# A nanobody against a DUF1344 protein, swap by swap

An arginine reaches out from a strand of the target, offering a charged tip for salt bridges and a long stem for packing. It belongs to a DUF1344 domain-containing protein from Hyphomicrobiales, and the binder facing it is a nanobody. Nothing here is measured: every structure and outcome is a computed prediction.

Target sequence: MIGLVGLCSLAGLQATSAHAASVTNQNGEPHTLAVTEDGVKSELVVGAGETLTFCLTGCFITLPNGDRAALAGPESVELVGDGAIINR

Starting nanobody: EVQLVESGGGLVQPGRSLTLSCAASGFAVSINDMGWYRQAPGKQRELVAAIWGDGTVYADSVKGRFTISRDNAKNSIYLQMNSLRPEDTALYYCAADPTDGPPDAYWGQGTQVTVSS

Backbone model:
Amino acid sequence: MIGLVGLCSLAGLQATSAHAASVTNQNGEPHTLAVTEDGVKSELVVGAGETLTFCLTGCFITLPNGDRAALAGPESVELVGDGAIINR
Amino acid sequence: EVQLVESGGGLVQPGRSLTLSCAASGFAVSINDMGWYRQAPGKQRELVAAIWGDGTVYADSVKGRFTISRDNAKNSIYLQMNSLRPEDTALYYCAADPTDGPPDAYWGQGTQVTVSS
């Protein structure tokens, strides 16, 4: 019996996460996004150089510089400085 | 008190158009992020279109067919839905993500759109 330690594996779930957005932090330190998804606000901490999947069904985000945007799902967000580049 | 009231849903044939309206009270649509969501039977609720500041975004499945707009004088947002398809059948919700209000979004009651021959 192998215990899993907080890692989301790619095994068997790749097709189901193709709709989600991704965020990559291009900075050298952690940055935090505020995320409102399905009406529920949360915070997403993205480590330096880290890529995370989020925003499965669309969401609003607030960038570290305070700028706000909405994501429809499959966007790629690159955190650069206190802002972001949002690729569709 | 904040209220969002959707209207304009109905039963239409494929290829036809509908315009959904969302009238807001208790806050200004001009200064809040707003969007249209939909939930089809057996599926998760998904963002269809959103408007914030000068920006708009659309789900890929509706891009080119749906247009979100805002009328600040009527304190309302709209969703123009053209070239409707059966897969657009869903309960459509208006939502607002307040910048200085409660942590959770405000939701309308939903308006049903059914696209069927």

Numbering is sequential along each chain and follows no antibody scheme. The arginine is target R68. Each mutant is made from the baseline, the best design so far, and compared with it.

## The loops around target R68 and G39

Q: What does D to Y at position 33, in CDR1, do?

A: It is predicted to be damaging. Binder D33 lies against target F60 and forms a salt bridge with R68. The mutant cannot be placed reliably, so the cause is uncertain, but a bulky ring may crowd this spot.

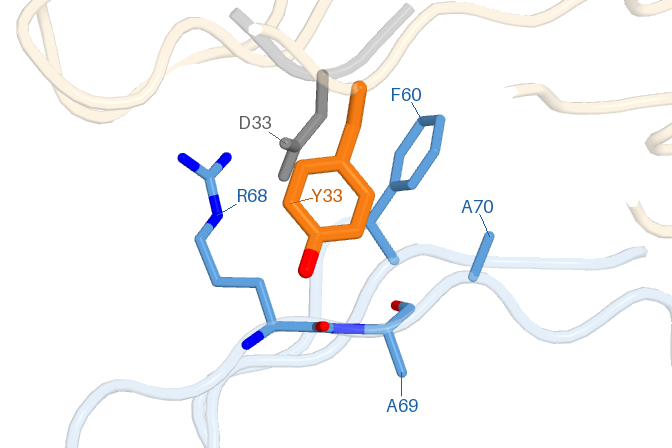
D to Y at position 33, with the old side chain gray, the new one orange, and target F60, R68, A69 and A70 blue. Here and below, any dashes link polar atoms that lie close in one sampled model; the text follows the consensus of the predictions, so the two can differ.

Q: What about combining I to T at position 31, D to F at 33, W to Y at 52 and P to L at 98?

A: The predicted effect is strongly negative. In the baseline, binder D33 and W52 both engage target R68, while binder P98 grazes target K41 and I31 has no steady partner. No trustworthy arrangement emerges for the mutant, and no single swap can be blamed.

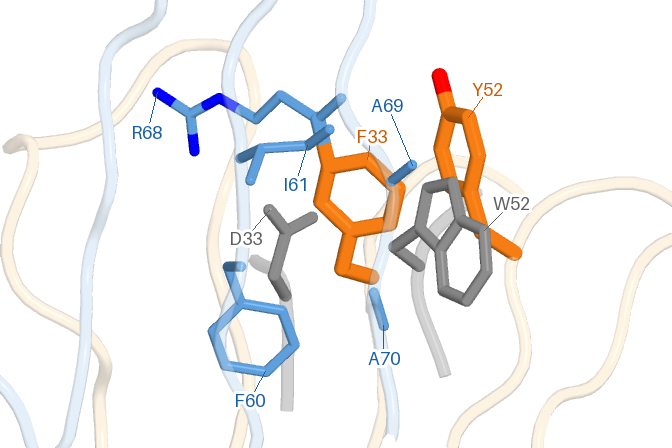
D to F at position 33 and W to Y at 52, near target F60, R68 and A70.

Q: Does A to S at position 105, in CDR3, matter?

A: It is predicted to be tolerated, without gain, so alanine stays. Binder A105 rests on target G39, their backbones hydrogen bonded, whereas serine only brushes T36 and G39. The salt bridge from binder D97 to target R68 also disappears, suggesting that this link is dispensable.

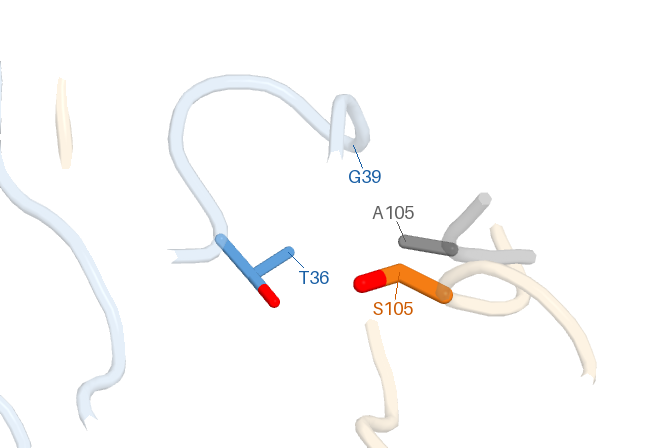
A to S at position 105, beside target T36 and G39.

## CDR2 and its neighbours

Q: How does W to R at position 52 fare?

A: It is expected to hurt badly. Binder W52 covers target A69 and A70 and hydrogen bonds to the backbone of R68. Arginine yields no dependable model, perhaps because it removes a flat ring and brings positive charge near target R68.

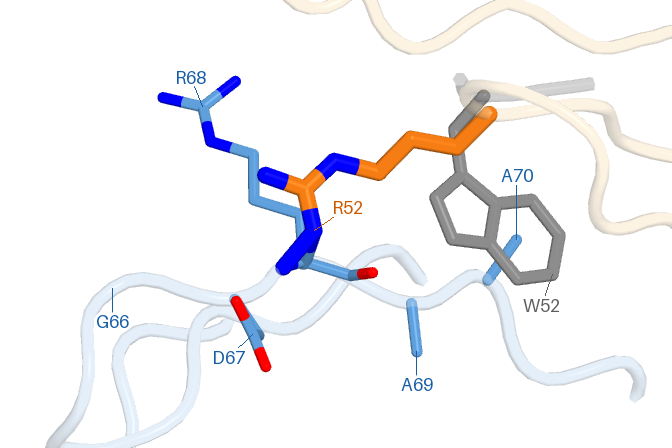
W to R at position 52, with target G66 through A70.

Q: And an uncharged swap, W to Q at position 52?

A: This mutant also scores far below the baseline, and its placement is unresolved. Charge alone therefore cannot explain both results. Losing the aromatic face over the target's alanines is a likelier common cause.

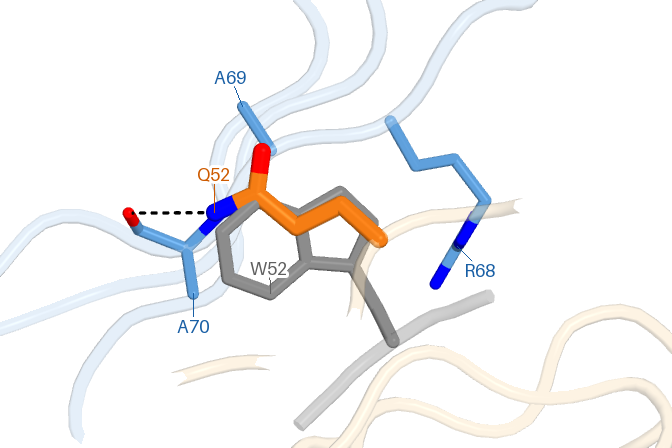
W to Q at position 52, with target R68, A69 and A70.

Q: What follows from A to Q at position 59?

A: It is predicted to be highly advantageous and becomes the baseline. Alanine hardly reaches target A72, while the longer glutamine settles against target H19, which also gains a hydrogen bond from binder E46. Binder D97 and T99 stop packing against target F60 and R68, respectively. Polar reach may suit this edge, though the contacts need not be the whole explanation.

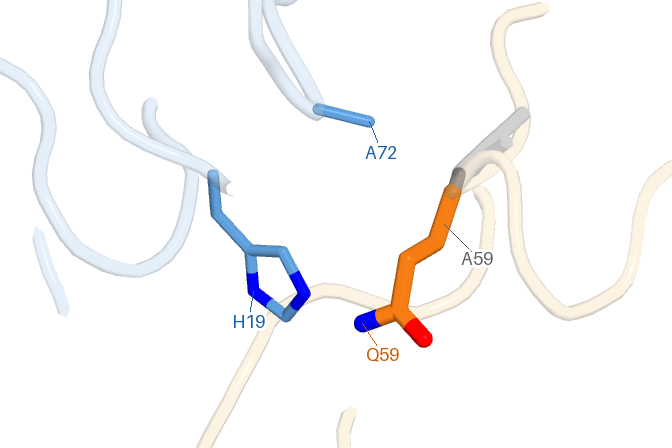
A to Q at position 59, with target H19 and A72.

Q: On this baseline, what does W to Y at position 52 do?

A: The predicted effect is neutral, and tryptophan stays. Tyrosine still covers target A69 and A70, although it loses contact with F60 and the hydrogen bond to the R68 backbone. Set beside arginine and glutamine, this suggests that the ring matters more than the bond.

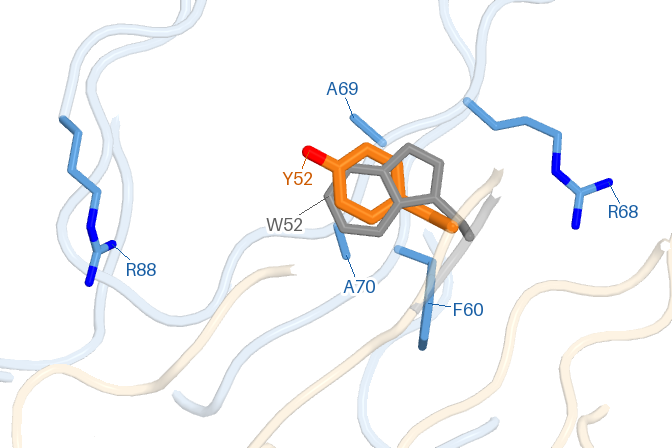
W to Y at position 52, with target F60, R68, A69 and A70.

Q: What happens with Q to L at position 59?

A: It scores below the baseline. Both side chains lean on target H19, so the contacts do not explain the drop. A polar amide may simply suit this spot better than a hydrocarbon.

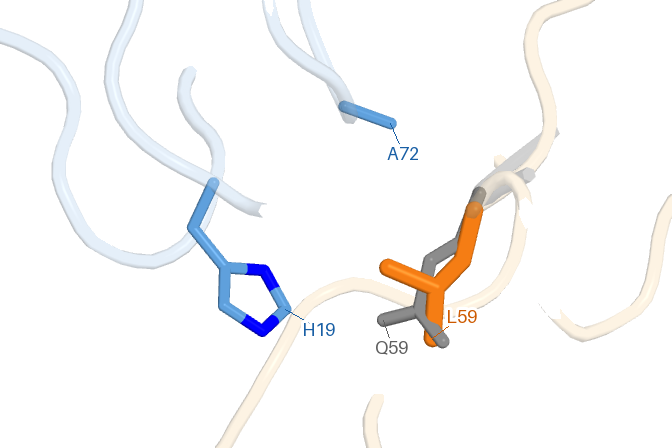
Q to L at position 59, near target H19 and A72.

Q: Suppose we combine D to Q at position 33, A to L at 50, V to L at 57 and P to Q at 103?

A: The set is predicted to destabilize the complex severely. Beforehand, binder D33 and A50 touch target F60, binder V57 meets target A70 and A72, and binder P103 skims target K41. The mutant has no reliable placement. Larger side chains may overfill the interface, but their effects cannot be separated.

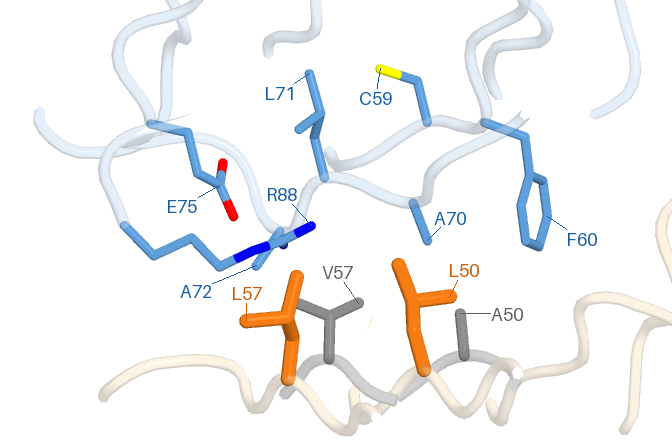
A to L at position 50 and V to L at 57, with target F60, A70 and A72.

Q: What of I to T at position 31, D to P at 33, W to Y at 52 and Q to A at 59?

A: Together they score far below the baseline. Proline touches target F60 and R68 without a salt bridge, tyrosine shifts from the target's alanines to R68, and binder positions 31 and 59 have no steady partner. Binder D97 gains contacts, but A50 leaves target F60 and the links to target H19 vanish. Undoing the helpful swap at 59 plausibly contributes, though it is not isolated here.

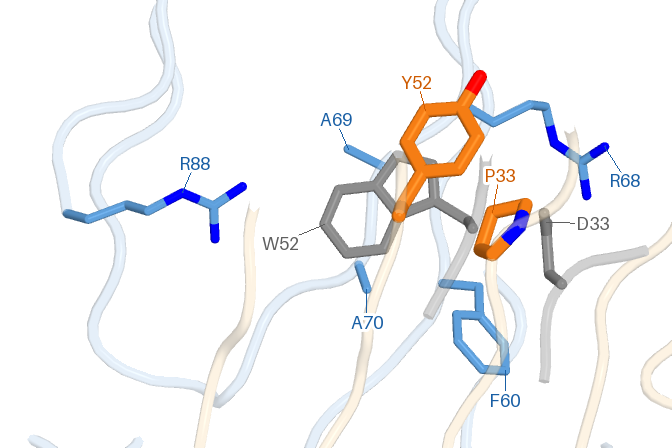
D to P at position 33 and W to Y at 52, with target F60, R68 and A70.

Q: How does Q to Y at position 59 compare?

A: The predicted effect is negative. Tyrosine keeps the packing against target H19 and adds a hydrogen bond to it, while binder T99 regains target R68. These added contacts leave the decline unexplained, and glutamine stays.

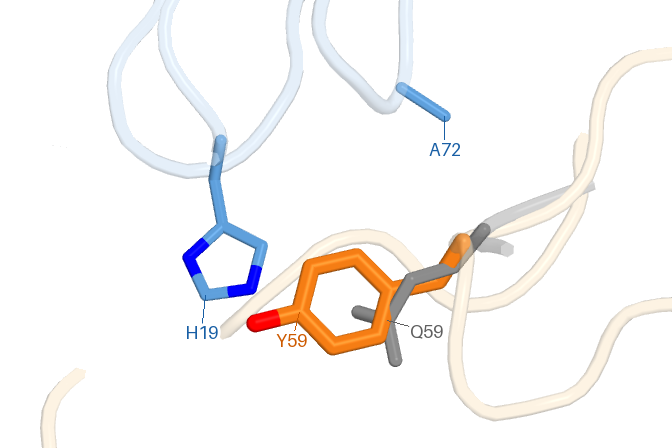
Q to Y at position 59, beside target H19 and A72.

## CDR3 and the strands carrying target K41 and R68

Q: What comes of V to L at position 57, Y to I at 58, D to G at 97 and D to I at 104?

A: They are predicted to be very damaging. In the baseline, binder D97 forms salt bridges with target K41 and R68, binder V57 sits on target A70 and A72, and binder Y58 and D104 make glancing contacts. With no credible mutant structure, lost negative charge is only one possible cause.

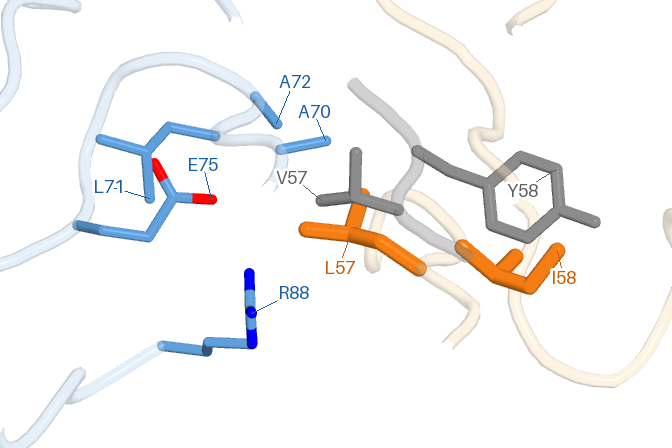
V to L at position 57 and Y to I at 58, with target A70, A72 and R88.

Q: What does D to S at position 97 do alone?

A: It is expected to hurt greatly, and the complex can no longer be modelled with confidence. Short, neutral serine cannot replace the salt bridges to target K41 and R68. This basic patch appears to want an acid.

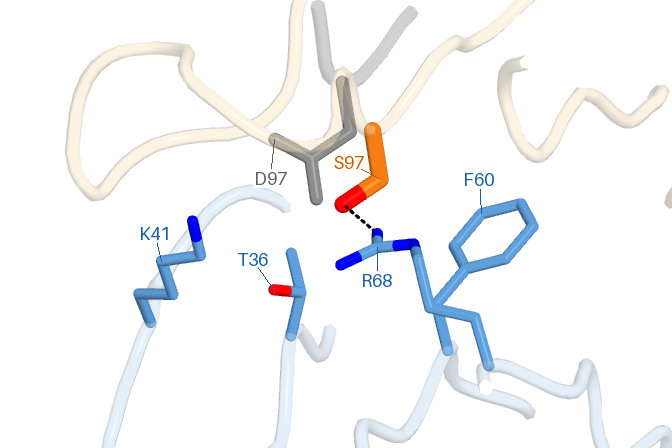
D to S at position 97, among target T36, K41, F60 and R68.

Q: And at the CDR1 aspartate, D to P at position 33 alone?

A: It is predicted to be tolerated, leaving the baseline unchanged. Proline gives up the salt bridge but nestles against target F60 and R68, and new hydrogen bonds from binder D97 and T99 to that arginine may compensate. Fit thus seems more important than charge at 33. Binder E46 and Q59 also lose target H19, so those contacts alone hardly explain the value of Q59.

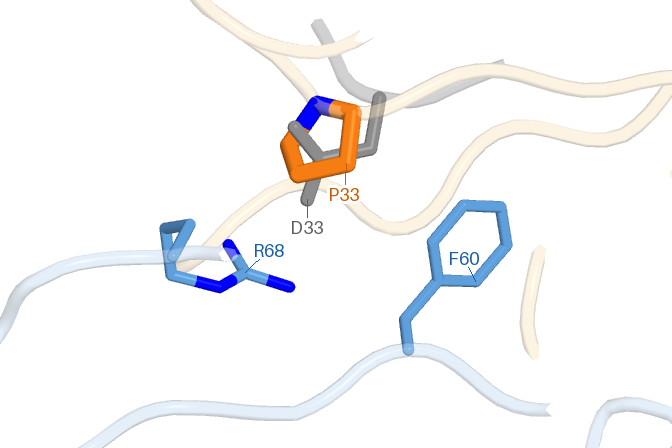
D to P at position 33, against target F60 and R68.

Q: What is the effect of G to Y at position 101?

A: It is predicted to stabilize the complex and is carried forward. Glycine has no lasting contact, whereas tyrosine lies along target K41, S42 and E43. Binder D100 and D104 gain backbone-mediated hydrogen bonds with target K41, and binder D97 returns to target F60, suggesting a better seated loop.

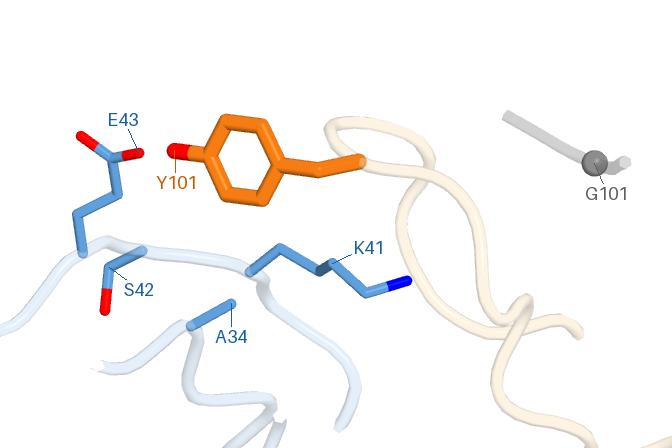
G to Y at position 101, with the old binder laid onto the new pose beside target K41, S42 and E43.

Q: What about V to N at position 57, P to L at 98, Y to S at 101 and P to S at 103?

A: The combination is expected to help and becomes the baseline. Asparagine trades valine's packing for hydrogen bonds to target E75, R88 and the A70 backbone. Binder S101 replaces the ring's packing with a backbone hydrogen bond to target K41, a kind of link that positions 98 and 103 retain and D100 loses. Binder L47 gains target C59, while binder D97 releases target F60 and R68. The polar network at 57 is a plausible contributor, but no swap earns the credit alone.

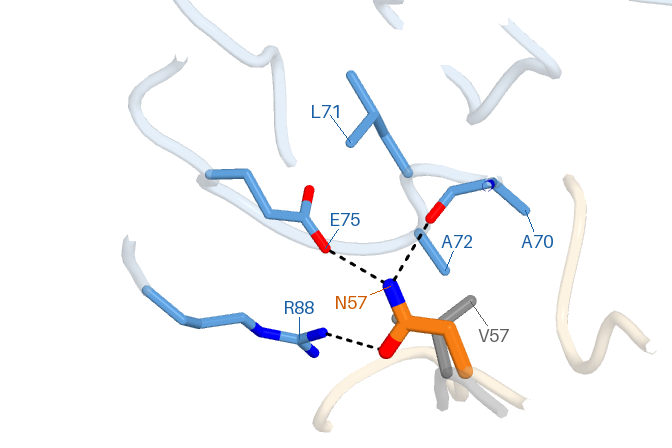
V to N at position 57, with target A70, E75 and R88.

## The whole interface

That mutant is the best overall, scoring far above the start with a confidently predicted interface. It differs from the start by carrying N57, Q59, L98, S101 and S103.

Final nanobody: EVQLVESGGGLVQPGRSLTLSCAASGFAVSINDMGWYRQAPGKQRELVAAIWGDGTNYQDSVKGRFTISRDNAKNSIYLQMNSLRPEDTALYYCAADLTDSPSDAYWGQGTQVTVSS

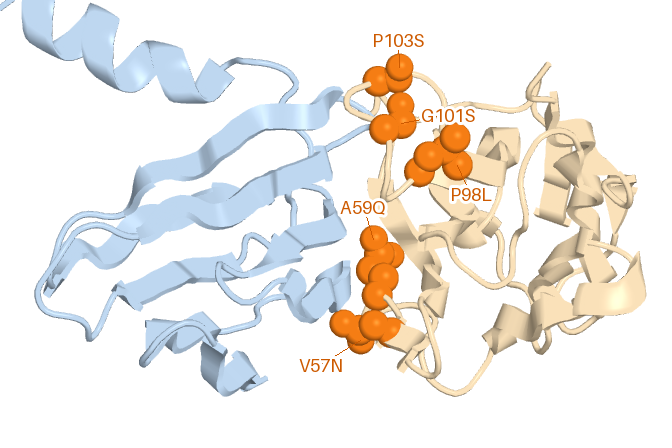
The final complex, with the target pale blue, the binder pale orange, and side chains that differ from the start as orange spheres.

The predictions favor an acid at binder position 97, near target K41, and an aromatic ring at 52, over target A69 and A70. They favor a compact residue at 33, either aspartate or proline, and glutamine at 59 over alanine, leucine or tyrosine. Asparagine at 57 and serine at 101 are supported only as part of a combination, while tyrosine at 101 improves on glycine by itself.

In the favored model, CDR3 follows target G39 through K41 with backbone hydrogen bonds. Binder framework residues Q44, R45, L47 and W107 meet the target loops around D38 and T57, although no swap tests them.

The predictions argue against serine in place of the acid at 97, arginine or glutamine at 52, and a bulky ring at 33.